# Binder design against a circadian clock KaiB family protein

Target sequence: MSNPQAGEEIWVFLLYVAGNSRRSVRANESLRKICDEYLRGRYTIEVIDLLEHPELAAREQIVAIPTLVRQLPLPVRKVIGDLSCEERVLAGLDLALPRCVTVSG

Starting binder: GSSSFFLSKKELEKMFKNYFDEVKNGTTTFGDVEIEDFLEALKLLPPDEAKKISAKEAIKKAKSLEKKPKDFSDVWDIMKDIIDFVYKNQ

Predicted complex (target, then binder):
């Protein structure tokens, strides 16, 4: 069992899709590219197929497919729709630290 | 394939109001969206005893409108019009 590595932050993503549609496959590919570039070795992605688990759509209030959810770090953030525009995805996930990120907070 | 939604207009409004708040406070962001992305999710919602909504007619109406939403307010308005249309015609 690997050490939980108390000092290392792991980002946790859920990607809600419906089957193997072209948009679902593309969203998964886009997400993985972004995570490998900015979070290499520091993320997990669980792909949730709502055709297999339709009850989760209502329970998790998924109103569009695909929907990406960042569960960790808090707060929870979501990106809805196709993930091909990297700039929008990074902004929605708060991943690309803007040059002004040095503002302490 | 089923071509029906099981959703009341009230439940749709409640779900979209929650998302509207999330977009407004920045916790939810639009990628590249189409109205069909939202209709596909609605097909998965559990049945509601209120009314069944034809997914085929809703998608047909969405395509006939030929509107690409610019933000979540657009999505809400377009979806509301589509749902109202389908309710009236079924």
């Amino acid at each position: 069992m690997s050490n939980p590595q108390a000092g290392e932050e792991i980002w946790v993503f859920l990607l809600y899709v419906a089957g193997n549609s072209r948009r679902s496959v593309r969203a998964n590919e886009s997400l993985r590219k972004i995570c490998d570039e900015y979070l290499r070795g520091r993320y997990t992605i669980e792909v949730i197929d709502l055709l297999e688990h339709p009850e989760l759509a209502a329970r998790e209030q998924i109103v569009a497919i695909p929907t990406l959810v960042r569960q960790l770090p808090l707060p929870v953030r979501k990106v809805i729709g196709d993930l091909s525009c990297e700039e929008r995805v990074l902004a929605g996930l708060d991943l690309a630290l803007p040059r002004c990120v040095t503002v302490s907070g | 394939g089923s071509s029906s939604f099981f959703l009341s207009k009230k439940e749709l409004e409640k779900m979209f109001k929650n998302y509207f708040d999330e977009v407004k406070n920045g916790t939810t962001t639009f990628g590249d969206v189409e109205i069909e992305d939202f209709l596909e999710a609605l097909k998965l919602l559990p049945p509601d005893e209120a009314k069944k909504i034809s997914a085929k007619e809703a998608i047909k109406k969405a395509k006939s409108l030929e509107k690409k939403p610019k933000d979540f307010s657009d999505v809400w308005d377009i979806m509301k019009d589509i749902i109202d249309f389908v309710y009236k015609n079924q």

All structures and binding outcomes here are computed predictions, not measurements.

## The hydrophobic center and its polar borders

Round 1. How does predicted binding shift, if at all, with the binder mutations N18->G/F30->Y/F38->Y?

Result: It drops sharply, with no reliable pose. F38 rested on target V63, A64 and I80, where an added hydroxyl may be costly to bury. Glycine also removes the side chain that hydrogen-bonded to target Q61.

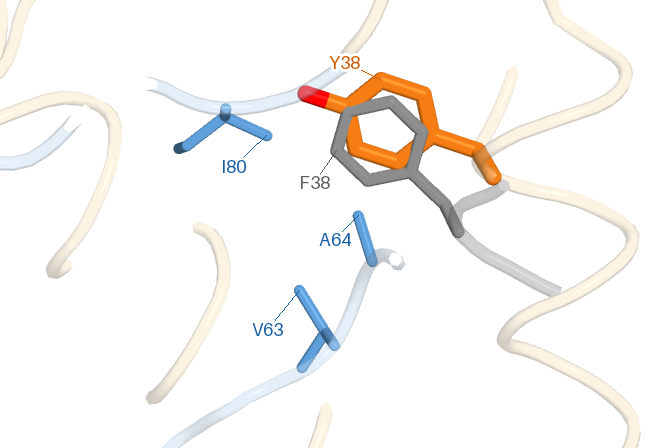
F38->Y beside target V63, A64 and I80, with the old side chain gray, the new one orange and target residues blue. These views use one predicted model apiece and draw its polar contacts as dashes; some don't hold up in repeat predictions, and the text doesn't count them.

Round 2. Good or bad for predicted binding: Y19->N/D32->M/D37->I?

Result: Very bad, and the binder's placement becomes uncertain. Isoleucine cannot keep D37's salt bridge to target R23, while asparagine offers less nonpolar surface than Y19 did to target V63 and I80.

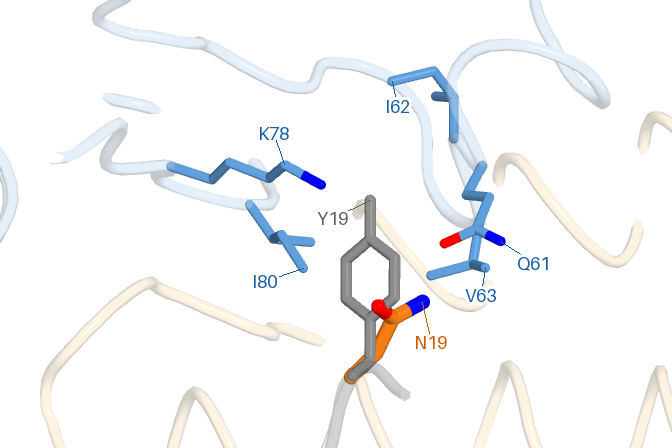
Y19->N, overlaid on the earlier pose, near target Q61, V63 and I80.

Round 3. Is the E22->R/F38->L variant expected to hold the target as well as before?

Result: No, far less well, and no dependable complex emerges. E22 paired with target K78, which arginine would probably repel, and leucine may underfill F38's hydrophobic site.

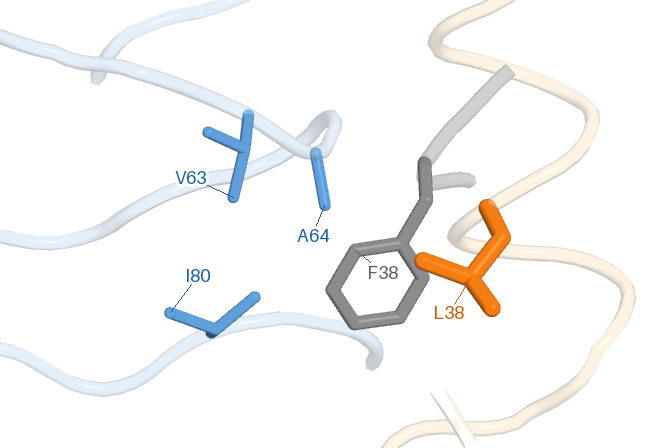
F38->L beside target V63, A64 and I80.

Round 4. Is modelled binding preserved, improved or reduced following E22->D/L44->N?

Result: Reduced, leaving the pose unresolved. The shorter aspartate may struggle to reach target K78, and polar asparagine seems a poor substitute for leucine against target L50.

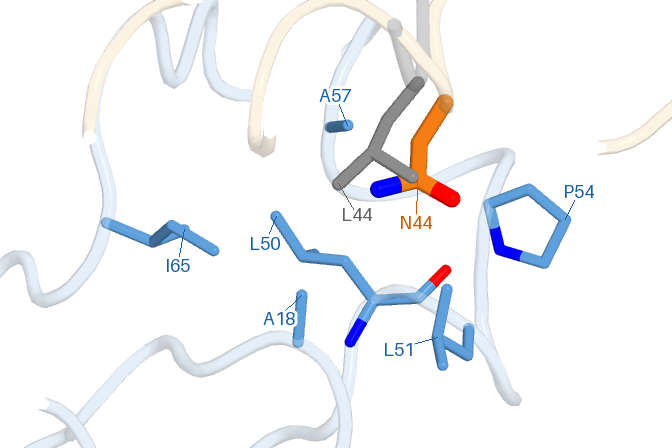
L44->N near target L50, L51 and P54.

Round 5. True or false: with F16->I/Y19->T/F38->L, predicted binding falls below the incumbent's.

Result: True, by a wide margin, with no trustworthy pose. Three aromatic rings disappear, and two of them, Y19 and F38, covered target V63 and I80. Lost packing is a plausible cause.

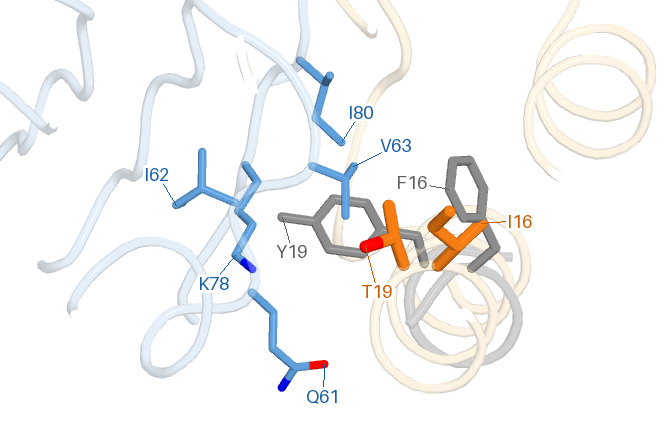
Y19->T and F16->I near target Q61, V63 and I80.

Round 6. How would you describe the predicted impact of N18->K/F30->W/D32->F?

Result: Strongly negative. N18 hydrogen-bonded to target Q61, F30 only grazed the target, and D32's backbone bonded to target R23 and D82. Larger rings might distort this stretch, but the pose is too uncertain to tell.

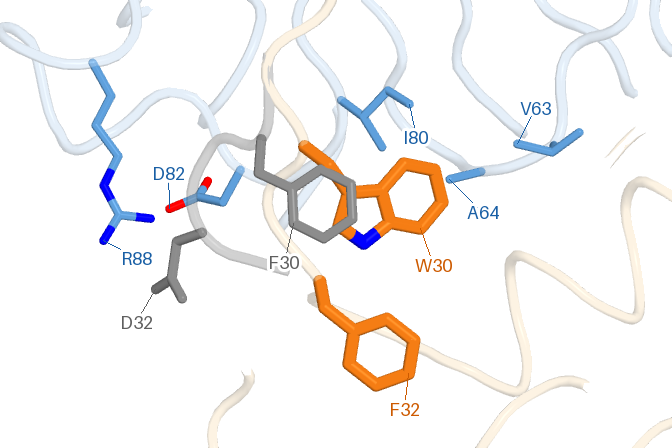
D32->F and F30->W, overlaid on the earlier pose, near target I80, D82 and R88.

## Around the binder's second helix

Round 7. Which way, if any, does computed binding move with V33->D/L44->F?

Result: Steeply downward, without a settled pose. V33 lay against target I80, an unpromising neighbor for a charge, and phenylalanine may fit poorly where L44 met target L50.

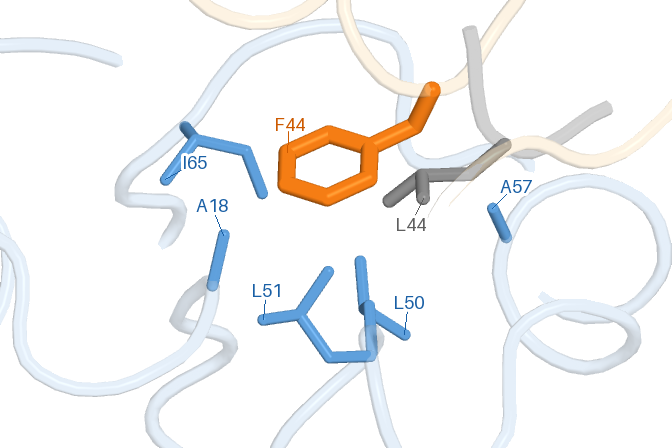
L44->F near target L50, L51 and I65.

Round 8. Is A41->M/L44->V good or bad for predicted binding?

Result: Neither, so the starting design remains the incumbent. M41 adds target L50 and I62 to alanine's contacts, and V44 keeps target L50 while reaching P54. Binder Y19 loses its hold on target Q61, perhaps offsetting these gains.

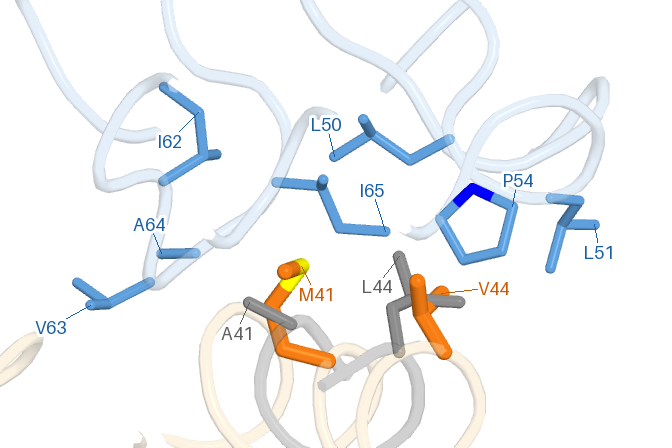
A41->M and L44->V near target L50, P54, I62 and I65.

Round 9. Does the L44->N/L45->I variant hold on as well as before in the prediction?

Result: No, much less well, and its placement is unclear. L44 touched target L50, and L45 touched target A57 and A58. Making one polar and rebranching the other may loosen this nonpolar patch.

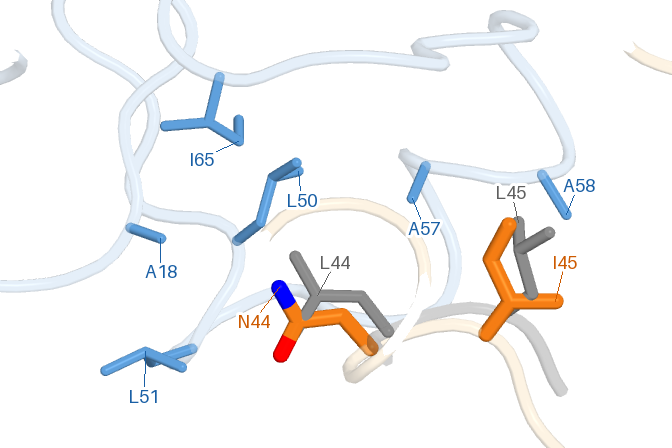
L44->N and L45->I near target L50, A57 and A58.

Round 10. Does F38->D/L45->A preserve, improve or reduce expected binding?

Result: It reduces it, and no clear pose remains. Aspartate brings charge to a position that faced target V63, A64 and I80, while alanine probably gives up packing against target A57 and A58.

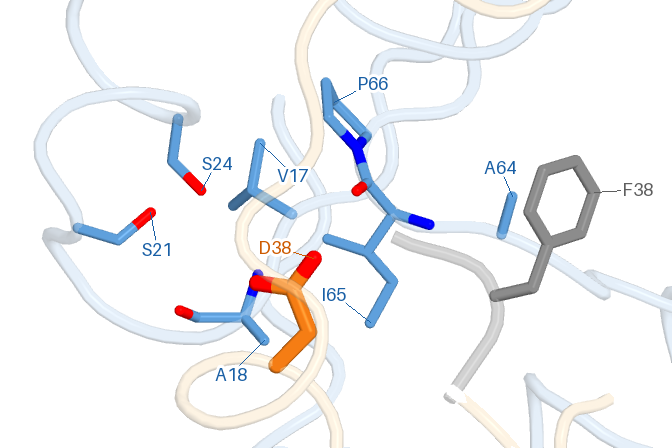
F38->D, overlaid on the earlier pose, near target A64, I65 and P66.

## The paired strands and their neighbors

Round 11. True or false: M15->L/T27->I/F38->M is predicted to bind less well than the incumbent.

Result: True, far less well, with no reliable placement. M15 and F38 both touched target V63, and T27's backbone paired with target K78. All three replacements are nonpolar, suggesting that hydrophobicity alone is insufficient.

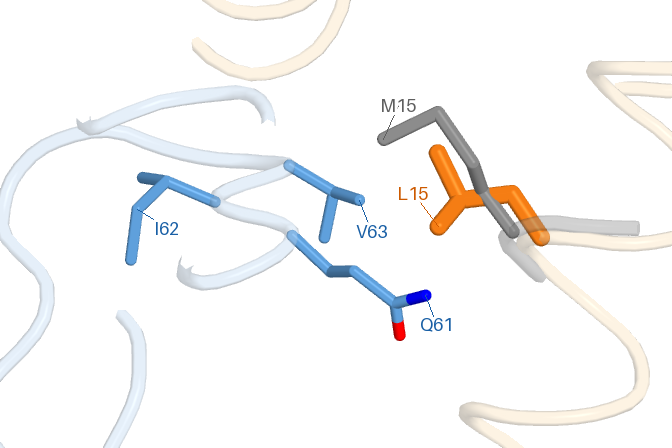
M15->L beside target Q61, I62 and V63.

Round 12. What impact is T27->E/G31->A/A41->V expected to have on binding?

Result: A positive one, and this variant becomes the incumbent. E27 keeps the backbone bond to target K78. A31 keeps its backbone bond to target I80 and adds one to D82, while the bond to target R88 passes to binder F30. V41 extends alanine's packing to target I62. A less flexible loop and fuller packing could both help, but no mutation is isolated.

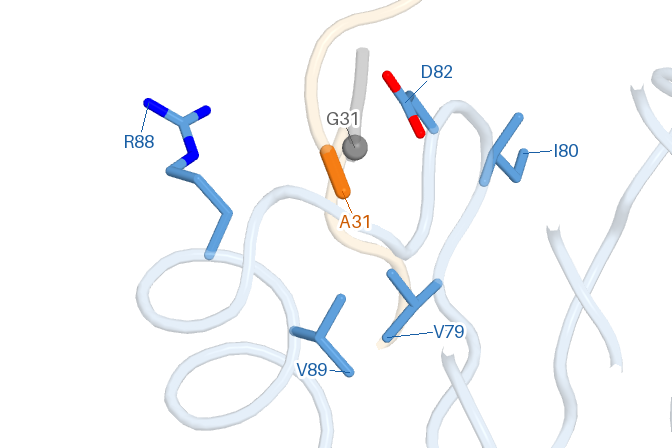
G31->A near target I80, D82 and R88.

Round 13. How does modelled binding shift, if at all, with M15->V/T28->Y/E34->D?

Result: It shifts downward. Y28 gains a hydrogen bond to the backbone of target Q61, but V15 loses methionine's packing on target Q61 and V63. Two salt bridges also vanish, binder E34 to target R23 and binder E22 to target K78. The shorter side chains may simply lack reach.

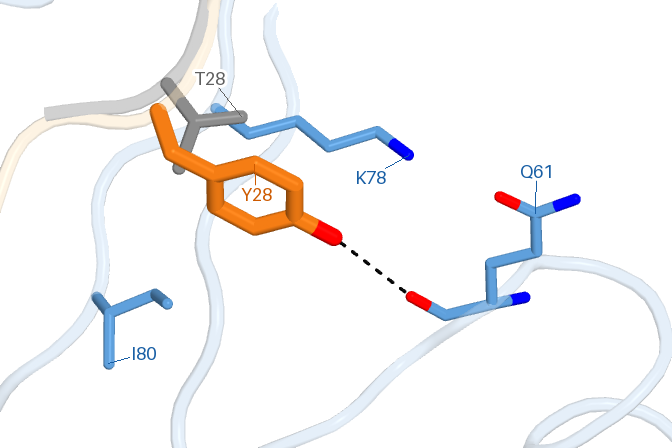
T28->Y beside target Q61, K78 and I80.

## The charged patch around target R23

Round 14. Good or bad for computed binding: E34->Q/D37->I?

Result: Very bad, with the pose left in doubt. Both acids formed salt bridges with target R23, so neutralizing them probably removes an electrostatic anchor.

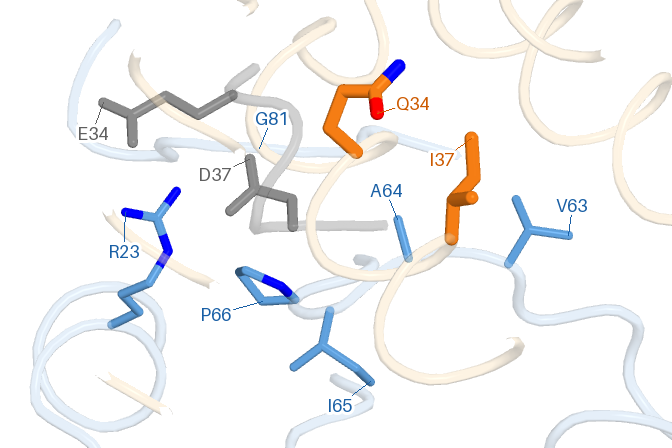
D37->I and E34->Q, overlaid on the earlier pose, near target R23 and I65.

Round 15. Is F5->Y/D32->K/E34->W predicted to grip the target as well as before?

Result: No, far less well, and no convincing pose appears. Lysine removes D32's like-charge pairing with target D82 but may repel target R23, which also loses its partner E34. The effect at F5, which lay on target E55 and A58, is unclear.

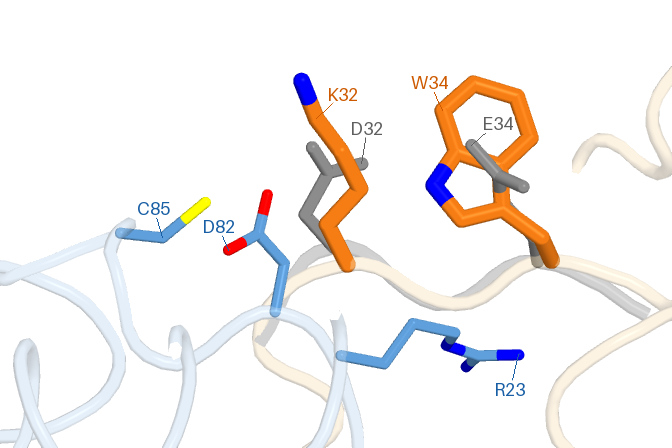
D32->K and E34->W near target R23, D82 and C85.

## The strand's edges and the binder's first helix

Round 16. Is predicted binding preserved, improved or reduced following E27->W/F30->M?

Result: Improved, and both mutations carry forward. W27 retains the backbone bond to target K78 and adds packing against target P75 and R77, which suit a broad ring. M30 keeps phenylalanine's contacts with target I80 and R88, and binder F38 regains contact with target I80. Either mutation could be responsible.

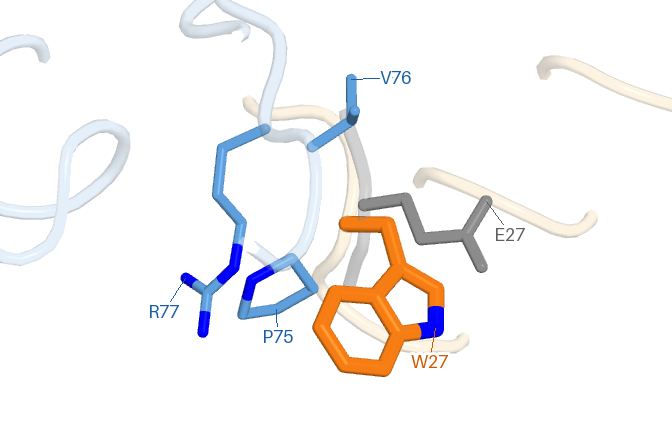
E27->W beside target P75, V76 and R77.

Round 17. True or false: F16->H/E36->P weakens predicted binding relative to the incumbent.

Result: True. Position 16 still touches target V63 and position 36 still has no lasting contact, but binder Y19 loses its hydrogen bond to target Q61, and binder F38 leaves target I80. Histidine's polarity or proline's rigidity may disturb the neighboring packing.

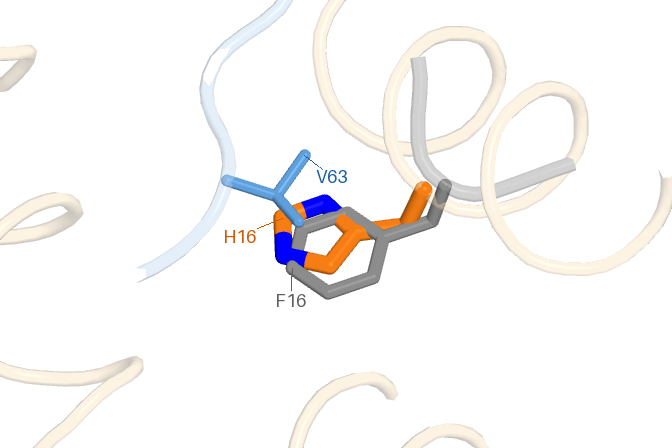
F16->H beside target V63.

Round 18. How would you describe the effect of Y19->V/W27->E on modelled binding?

Result: Positive, making this the incumbent. V19 still touches target Q61 and V63 but gives up tyrosine's hydrogen bond and its contacts with target I62 and I80. E27 keeps only the backbone bond to target K78. Binder F72 newly reaches target V63, but the changes are mostly losses and do not explain the gain.

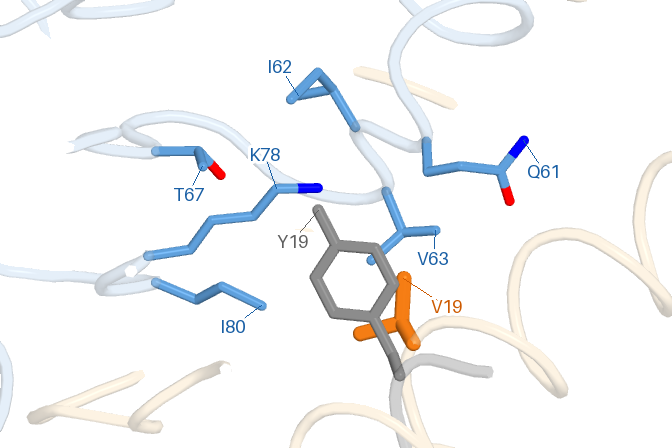
Y19->V near target Q61, V63 and I80.

## What this target wants from a binder

The best design comes from round 18 and is predicted to bind far better than the start. It carries Y19->V/T27->E/F30->M/G31->A/A41->V.

Final binder: GSSSFFLSKKELEKMFKNVFDEVKNGETTMADVEIEDFLEVLKLLPPDEAKKISAKEAIKKAKSLEKKPKDFSDVWDIMKDIIDFVYKNQ

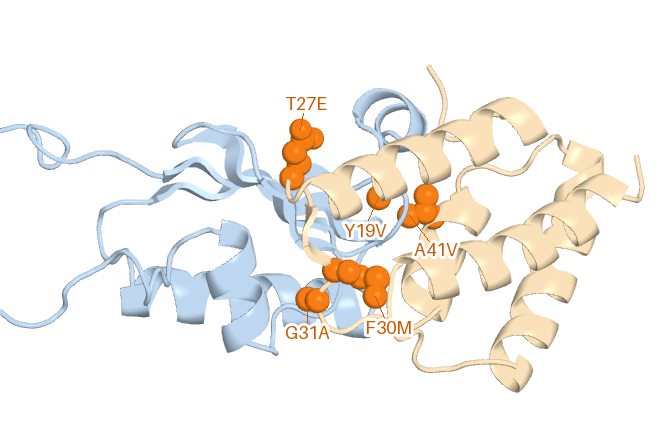
The final complex, with the target pale blue, the binder pale orange and side chains that differ from the start as orange spheres.

Because mutations always came in groups, preferences at single positions are inferences. The predictions favor nonpolar cover over target V63, A64, I65 and I80, supplied by binder M15, F16, V19, V33, F38, V41 and F72, with L44 beside target L50. Position 41 accepts more bulk than alanine, and position 19 does not require a ring.

They also favor backbone pairing from binder positions 27, 29, 31 and 32 to target K78, I80 and D82. This stretch accommodates glutamate or tryptophan at 27, methionine at 30 and alanine at 31. Acids complete the interface, with binder E34 and D37 facing target R23 and binder E22 facing target K78.

The predictions discourage shortening those acids or removing their charge, putting polar groups at the nonpolar positions, and replacing F38, since every variant that changed it fared worse.